# Editing a minibinder against adenylyl-sulfate kinase

The target is adenylyl-sulfate kinase from Cytophagales.

Target sequence: MNKCIWLLGLSGAGKSSISLELKQILISSGLKCLILDGDLLRKGINSNLGFSEADRFENIRRAAELAKLFLEEGYWVIVAMITPMEAMRENNRQILQNQYVEVFVNTPLEICIERDPKGLYQKVKQLEIQYFTGIDSPFEIPKHAHLTVDTAYLSIEESAKLIFNQVIEN

Starting binder: SLDEAFERYLAEMPEDDRMYVRIAYEATRAEGKRKGLSDRSQELKFEMIAGKLLLLVQGRSNSDYEYTPEQQAYLAQ

Backbone model:
């Protein structure tokens, strides 16, 4: 059964790099695969959403419904979104049910700030961005993730292989 | 035809969401070529995907999609 592999975690945690590597593994295994990235979605289907609490929940809901659409078409779907609140994750479980695989990309905030691959933490420091998750907006540590990937100890390739082994066995 | 359905859904979709219509179109064409599907079969499949995408833009659920009798017959194969 094809799965929606939902990578959640802080900005800069490695979600994008892991998603690309994981997609390569799935495609090499003969599987159809699609990545849904939160930044990409805000340029399209979520472009009419702001950053209110209601809009942030709706952002995740639409991503889950879009994932469901492509799951029904036989795609494996990798979602790379921060997904900071457990209520959002619980809603994902309601929409995607047994096809939902929640993966916590666990990178400590200080490492995310140090890596700062998109320059976003620097912009927060310069007051160019407000309500940034992990700084002045909350991130709730997931309590029900199917898998936690500790990026301080695992390479991108090791992380992607661990995720692949988890989803293919089930 | 598949191309006529594509043009229609592309025009109805907000500009920033047209990328998903394009993804669905290219995926349908690739599958159609690989499997030797008729243009009509490709059109029916694409319309189901694009119709659901249009519902999502409206803030609705995929489960709200109503299949036509011809689409139901296609799925039963």
């Amino acid at each position: 059964m094809n799965k929606c592999i939902w990578l959640l975690g802080l900005s800069g945690a490695g979600k994008s790099s892991i998603s690309l590597e994981l997609k390569q593994i799935l495609i090499s295994s003969g599987l159809k695969c699609l990545i849904l990235d939160g930044d990409l979605l805000r340029k399209g289907i979520n472009s009419n959403l702001g950053f209110s609490e209601a809009d942030r929940f709706e952002n995740i809901r639409r991503a889950a419904e879009l994932a469901k659409l492509f799951l029904e078409e036989g795609y494996w779907v990798i979602v790379a979104m921060i997904t900071p609140m457990e209520a959002m994750r619980e809603n994902n479980r309601q929409i995607l049910q047994n096809q939902y695989v929640e993966v916590f990309v666990n990178t400590p905030l200080e490492i995310c700030i140090e890596r700062d691959p998109k320059g976003l933490y620097q912009k927060v420091k310069q007051l160019e961005i407000q309500y940034f998750t992990g700084i002045d907006s909350p991130f709730e540590i997931p309590k029900h993730a199917h898998l936690t990937v500790d990026t301080a100890y695992l390479s991108i390739e090791e992380s992607a292989k661990l995720i692949f082994n988890q989803v293919i066995e089930n | 035809s598949l191309d006529e359905a594509f043009e229609r859904y592309l025009a109805e979709m907000p500009e920033d969401d047209r990328m998903y219509v394009r993804i669905a179109y290219e995926a349908t064409r690739a599958e159609g070529k690989r499997k030797g599907l008729s243009d009509r079969s490709q059109e029916l499949k694409f319309e189901m995907i694009a119709g659901k995408l249009l519902l999502l833009v409206q803030g609705r659920s995929n489960s709200d999609y109503e299949y036509t009798p011809e689409q139901q017959a296609y799925l039963a194969q």

All structures and binding outcomes here are predictions, with no affinity measurements behind them.

## Round 1: G59Q

G59Q sends computed binding sharply down. The binder's G59 sits in a loop without a lasting target contact, yet the glutamine variant cannot be placed reliably on the target. Lost contacts do not explain this; the loop may need a backbone shape that glycine adopts more easily. The starting design remains the parent.

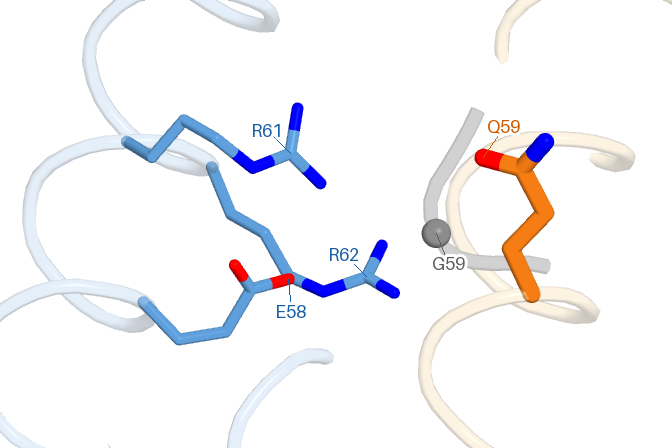
G59Q near target E58, R61 and R62, with the old side chain in gray, the new one in orange and target residues in blue. Here and below, any dashes link polar atoms that lie close in one sampled model; only those that persist from model to model count as bonds in the text.

## Round 2: N62H

The predicted effect of N62H is negative. In the same binder loop, N62 only grazes target L69, and with histidine no dependable bound arrangement emerges. A rigid ring may fit this spot poorly. The edit is dropped.

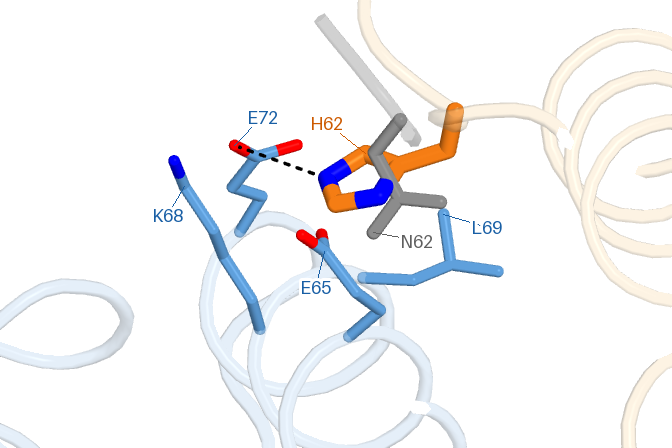
N62H beside target E65, K68, L69 and E72.

## Round 3: L56G

With L56G, computed binding falls steeply. L56, on binder helix 3, rests against target E65 and L66, whereas the variant has no clear placement. Glycine removes that packing surface and tends to destabilize helices, and either could account for the loss. The parent keeps L56.

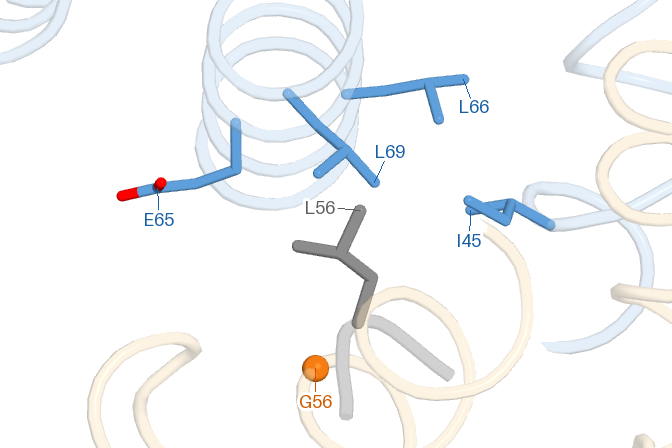
L56G with target I45, E65, L66 and L69.

## Round 4: N62Q

Computed binding goes up with N62Q. Where asparagine only brushed target L69, glutamine packs against it and hydrogen-bonds to both the side chain and the backbone of target E65. One extra methylene probably gives the amide a reach that asparagine and histidine lack.

Elsewhere, binder Y20 trades target L41 for L36 and F70, binder I23 meets target Y75, and binder K45 no longer lies near the like charge of target K32. These shifts may also contribute. The variant becomes the parent.

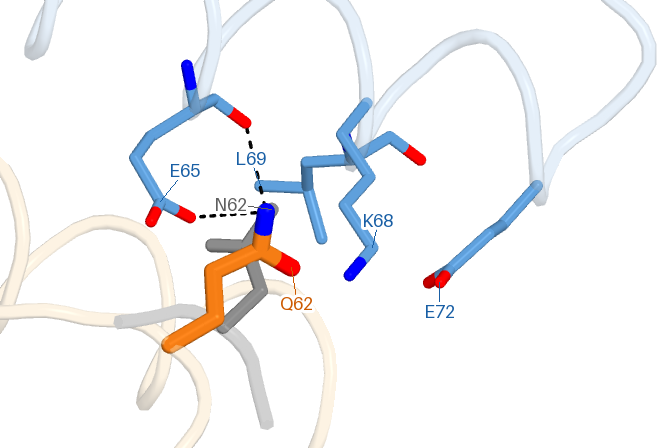
N62Q beside target E65, K68, L69 and E72.

## Round 5: A27S

A27S has a positive predicted effect and is carried forward. On binder helix 2, alanine and serine both lie against target Y75, so the contacts offer no explanation. Serine adds polarity with little bulk, which may suit this location.

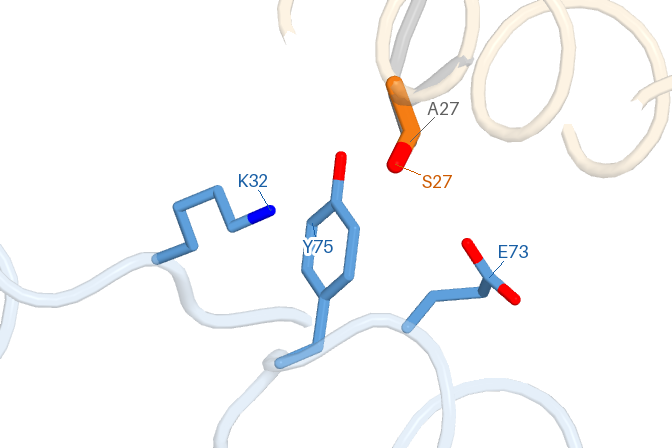
A27S near target K32, E73 and Y75.

## Round 6: D17P

D17P lowers computed binding. D17, on binder helix 2, touches target G44 and hydrogen-bonds to the backbone of target I45. Proline contacts both residues, but its side chain cannot make that bond. Binder D16 gains contact with target G44, while binder I23 loses target L34. The added packing seems a poor trade for these losses, and D17 stays.

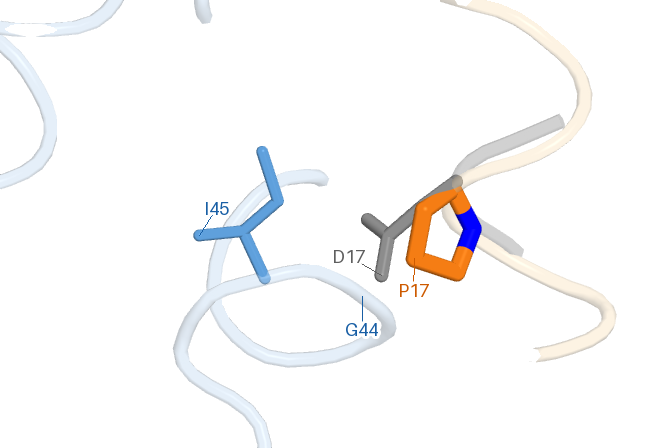
D17P next to target G44 and I45.

## Round 7: D16E/V57A

Computed binding is essentially unchanged by D16E/V57A. Either acid at position 16 of binder helix 2 lies against target K43, and either side chain at position 57 of helix 3 only skims target I45. Binder Y20 also picks up contact with I45. The two edits could each be neutral or could cancel, and neither is kept.

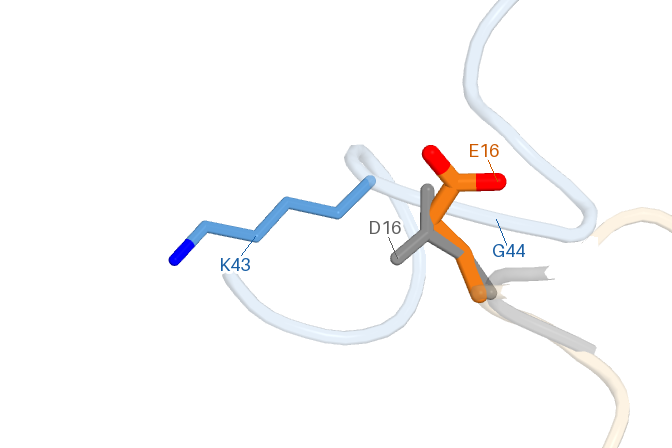
D16E near target K43 and G44.

## Round 8: L56I/Q62P

For L56I/Q62P, the predicted effect is negative. On binder helix 3, I56 keeps contact with target E65, exchanges target L66 for R62 and L69, and makes a backbone hydrogen bond to target R61. Binder V57 also settles against target I45.

In the binder loop, P62 still touches target E65 but gives up glutamine's hydrogen bonds to it and the packing against target L69. That loss is a plausible cause, though the two edits cannot be judged separately. The parent stands.

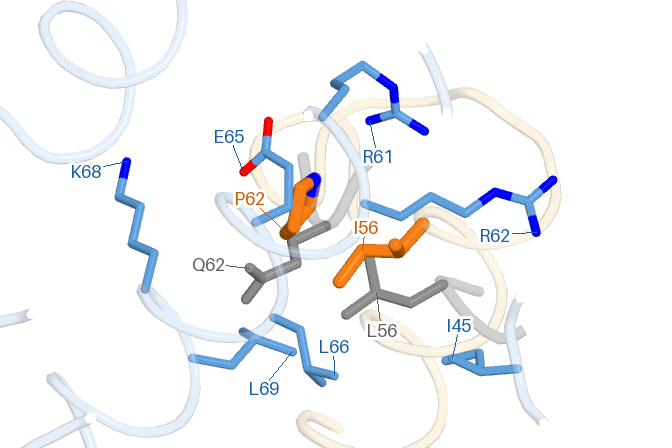
L56I/Q62P among target residues including R61, R62, E65, L66 and L69.

## Round 9: K33E

K33E leaves computed binding about level. Neither side chain at this position on binder helix 2 engages the target consistently, which probably explains why a charge reversal is tolerated. Binder I23 loses contact with target L34 at no evident cost. The edit is not adopted.

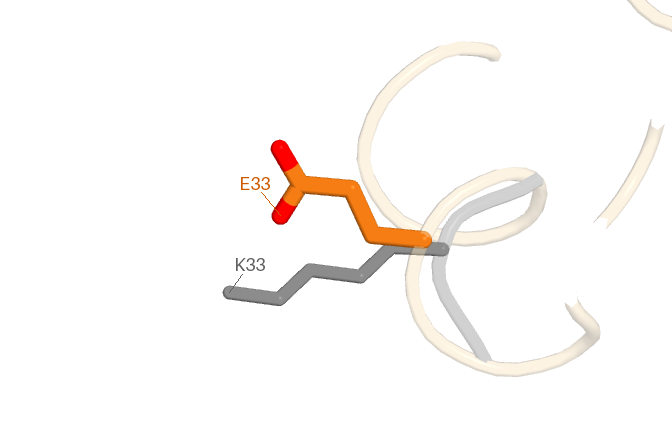
K33E, with no target residue near enough to draw.

## Round 10: K45V

The predicted effect of K45V is strongly negative. In the parent, K45 on helix 3 forms a salt bridge with target E73; the short, uncharged valine makes no sustained contact. Binder M19 gains packing against target L40, and binder E31 no longer sits close to the like-charged E73, but neither change compensates. The lost salt bridge is the likely cause, and K45 is retained.

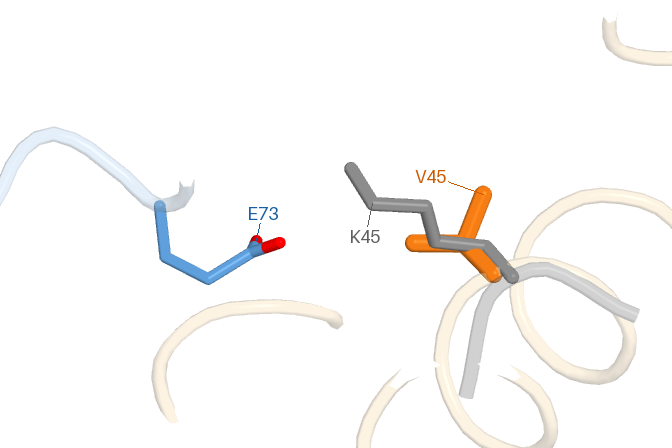
K45V opposite target E73.

## Round 11: S27R

S27R drives computed binding far down and is discarded. Serine on binder helix 2 rests against target Y75, while the arginine variant finds no convincing position on the target. Its long side chain may crowd the interface, and its charge could be unwelcome near target K32.

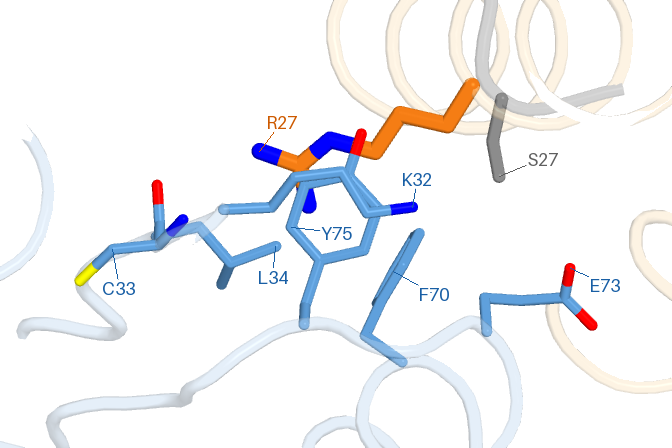
The S27R variant laid onto the parent's pose, near target residues including K32, F70, E73 and Y75.

## Round 12: S27W

With S27W, computed binding goes down by a wide margin. Tryptophan keeps serine's contact with target Y75, adds packing against target K32 and hydrogen-bonds to the backbone of target E73. The close approach between binder E31 and that glutamate also disappears.

These apparently favorable changes do not explain the result. Together with arginine, tryptophan suggests that bulk here disturbs how helix 2 sits on the target. The parent keeps S27.

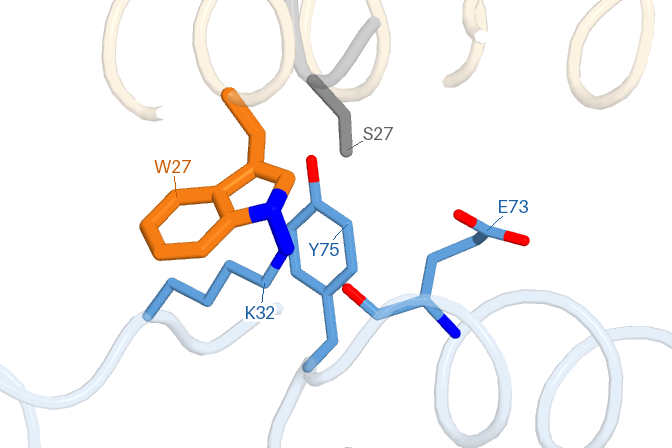
S27W beside target K32, E73 and Y75.

## Round 13: D17E/L53K

D17E/L53K has a large negative predicted effect. In the parent, D17 on helix 2 touches target G44 and bonds to the backbone of target I45, while L53 on helix 3 packs against target L69 and F70. The variant yields no trustworthy complex.

Placing lysine's charge against hydrophobic residues is probably costly, but the longer glutamate could also spoil the hydrogen bond. Neither edit can be blamed alone, and both are dropped.

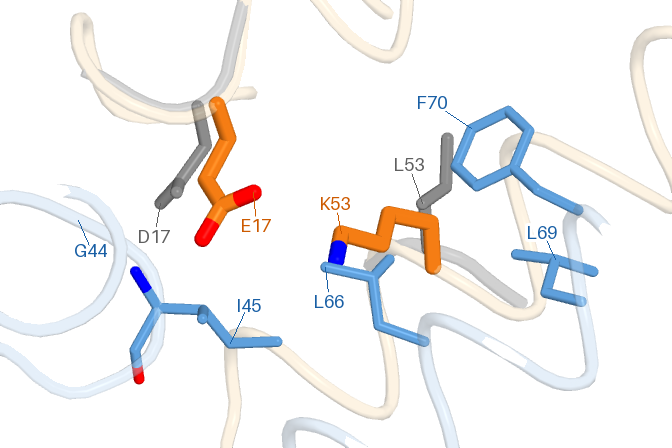
The D17E/L53K variant laid onto the parent's pose, with target G44, I45, L66, L69 and F70.

## Round 14: S61T/S63D

S61T/S63D raises computed binding. Neither serine in the binder loop has a persistent target contact. After the change, T61 hydrogen-bonds to target E65, already the partner of binder Q62, while D63 remains unengaged.

Threonine's branched side chain may hold its hydroxyl toward the carboxylate. The new bond is an appealing explanation, but an indirect contribution from D63 cannot be excluded. Both edits join the parent.

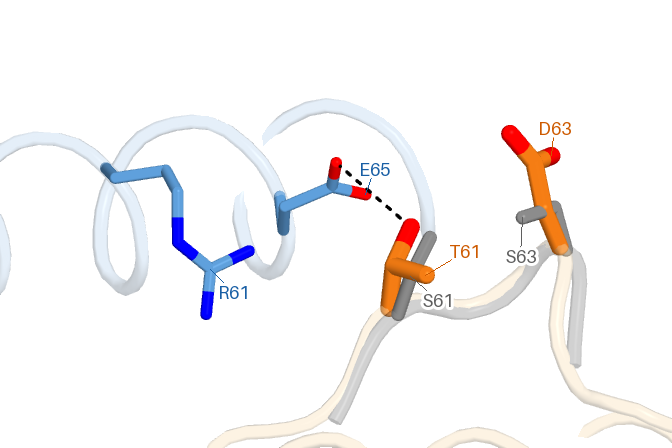
S61T/S63D near target R61 and E65.

## Round 15: V57A

On its own, V57A brings computed binding down. Valine and alanine on binder helix 3 both make only glancing contact with target I45, so the contacts leave the loss unexplained. The neutral result in round 7 may reflect compensation by D16E or the different parent. V57 stays.

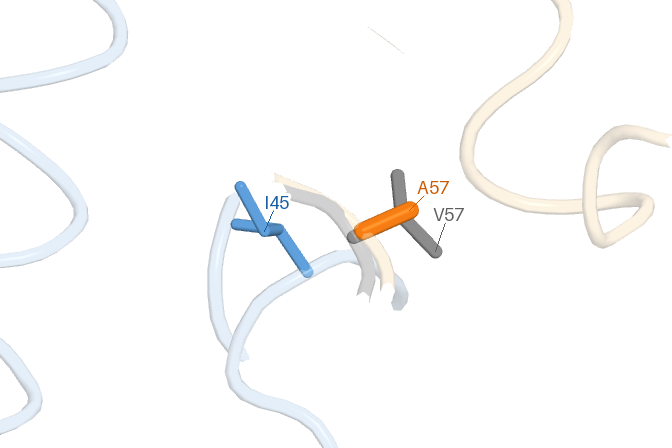
V57A next to target I45.

## Round 16: D39P

The predicted effect of D39P is roughly neutral. Neither residue at this position holds a contact with the target. It lies early in binder helix 3, where proline is generally easier to accommodate than in mid-helix. The parent is unchanged.

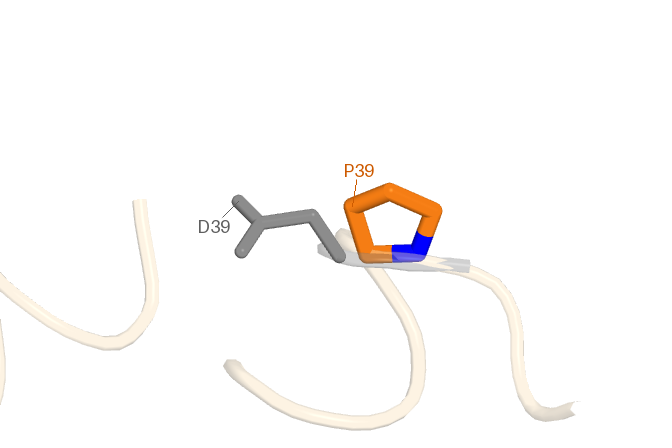
D39P, with no target residue within drawing distance.

## Round 17: K45R

Computed binding goes down with K45R. Arginine on binder helix 3 preserves the salt bridge to target E73, and binder E31 is no longer close to that acid, so the contacts show no obvious penalty. Read alongside K45V, this suggests that both the charge and the shape of lysine matter. The edit is set aside.

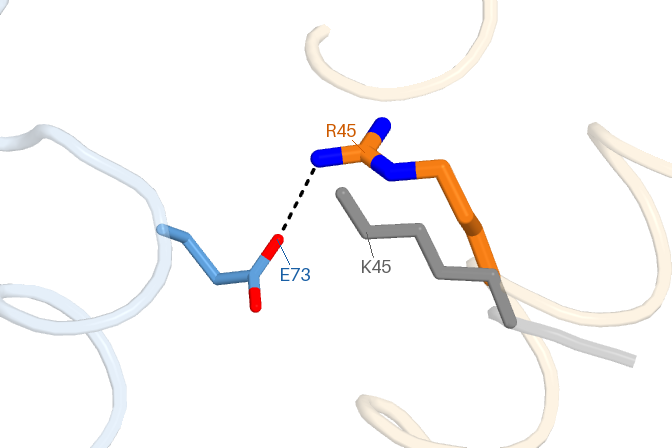
K45R opposite target E73.

## The final design: A27S/S61T/N62Q/S63D

The best design overall is the parent established in round 14, and its computed binding is far above that of the starting binder.

Final sequence: SLDEAFERYLAEMPEDDRMYVRIAYESTRAEGKRKGLSDRSQELKFEMIAGKLLLLVQGRTQDDYEYTPEQQAYLAQ

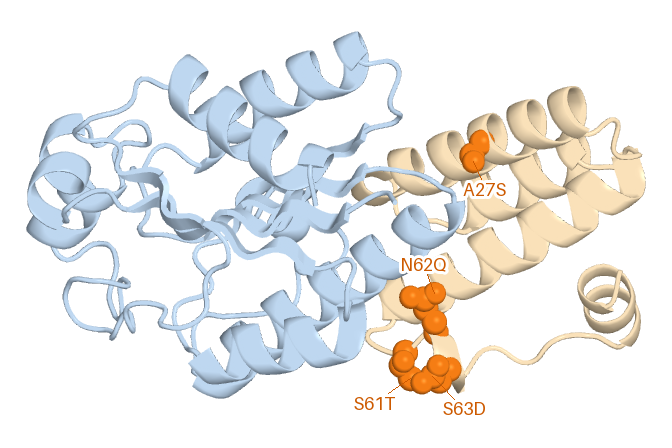
The whole final complex, with the target in pale blue, the binder in pale orange and the side chains that differ from the start as orange spheres.

## What this target wants from a binder

The predictions favor a hydrophobic center supplied by two binder helices. On helix 2, M19 meets target L40, Y20 meets target L36, L66 and F70, and I23 meets target L34, F70 and Y75. On helix 3, I49, K52 and L53 gather around target L69, and L56 covers target E65 and L66. Of these binder positions, only 53 and 56 are probed by edits; the case for the others rests on the modelled structure.

Around that center, the predictions favor polar side chains of a particular reach: aspartate at binder 17 for the backbone of target I45, lysine at 45 for target E73, and glutamine at 62 for target E65. Threonine at binder 61 also bonds to E65, though its benefit is seen only together with D63. Binder position 27 does best small, with serine ahead of alanine, while glycine is preferred at 59 and valine at 57.

The predictions argue against bulk at binder 27, glycine at 56, histidine at 62, proline at 17, valine or arginine at 45 and, less certainly, a charge at 53. The edits at binder 33 and 39, which do not engage the target, leave computed binding about where it was.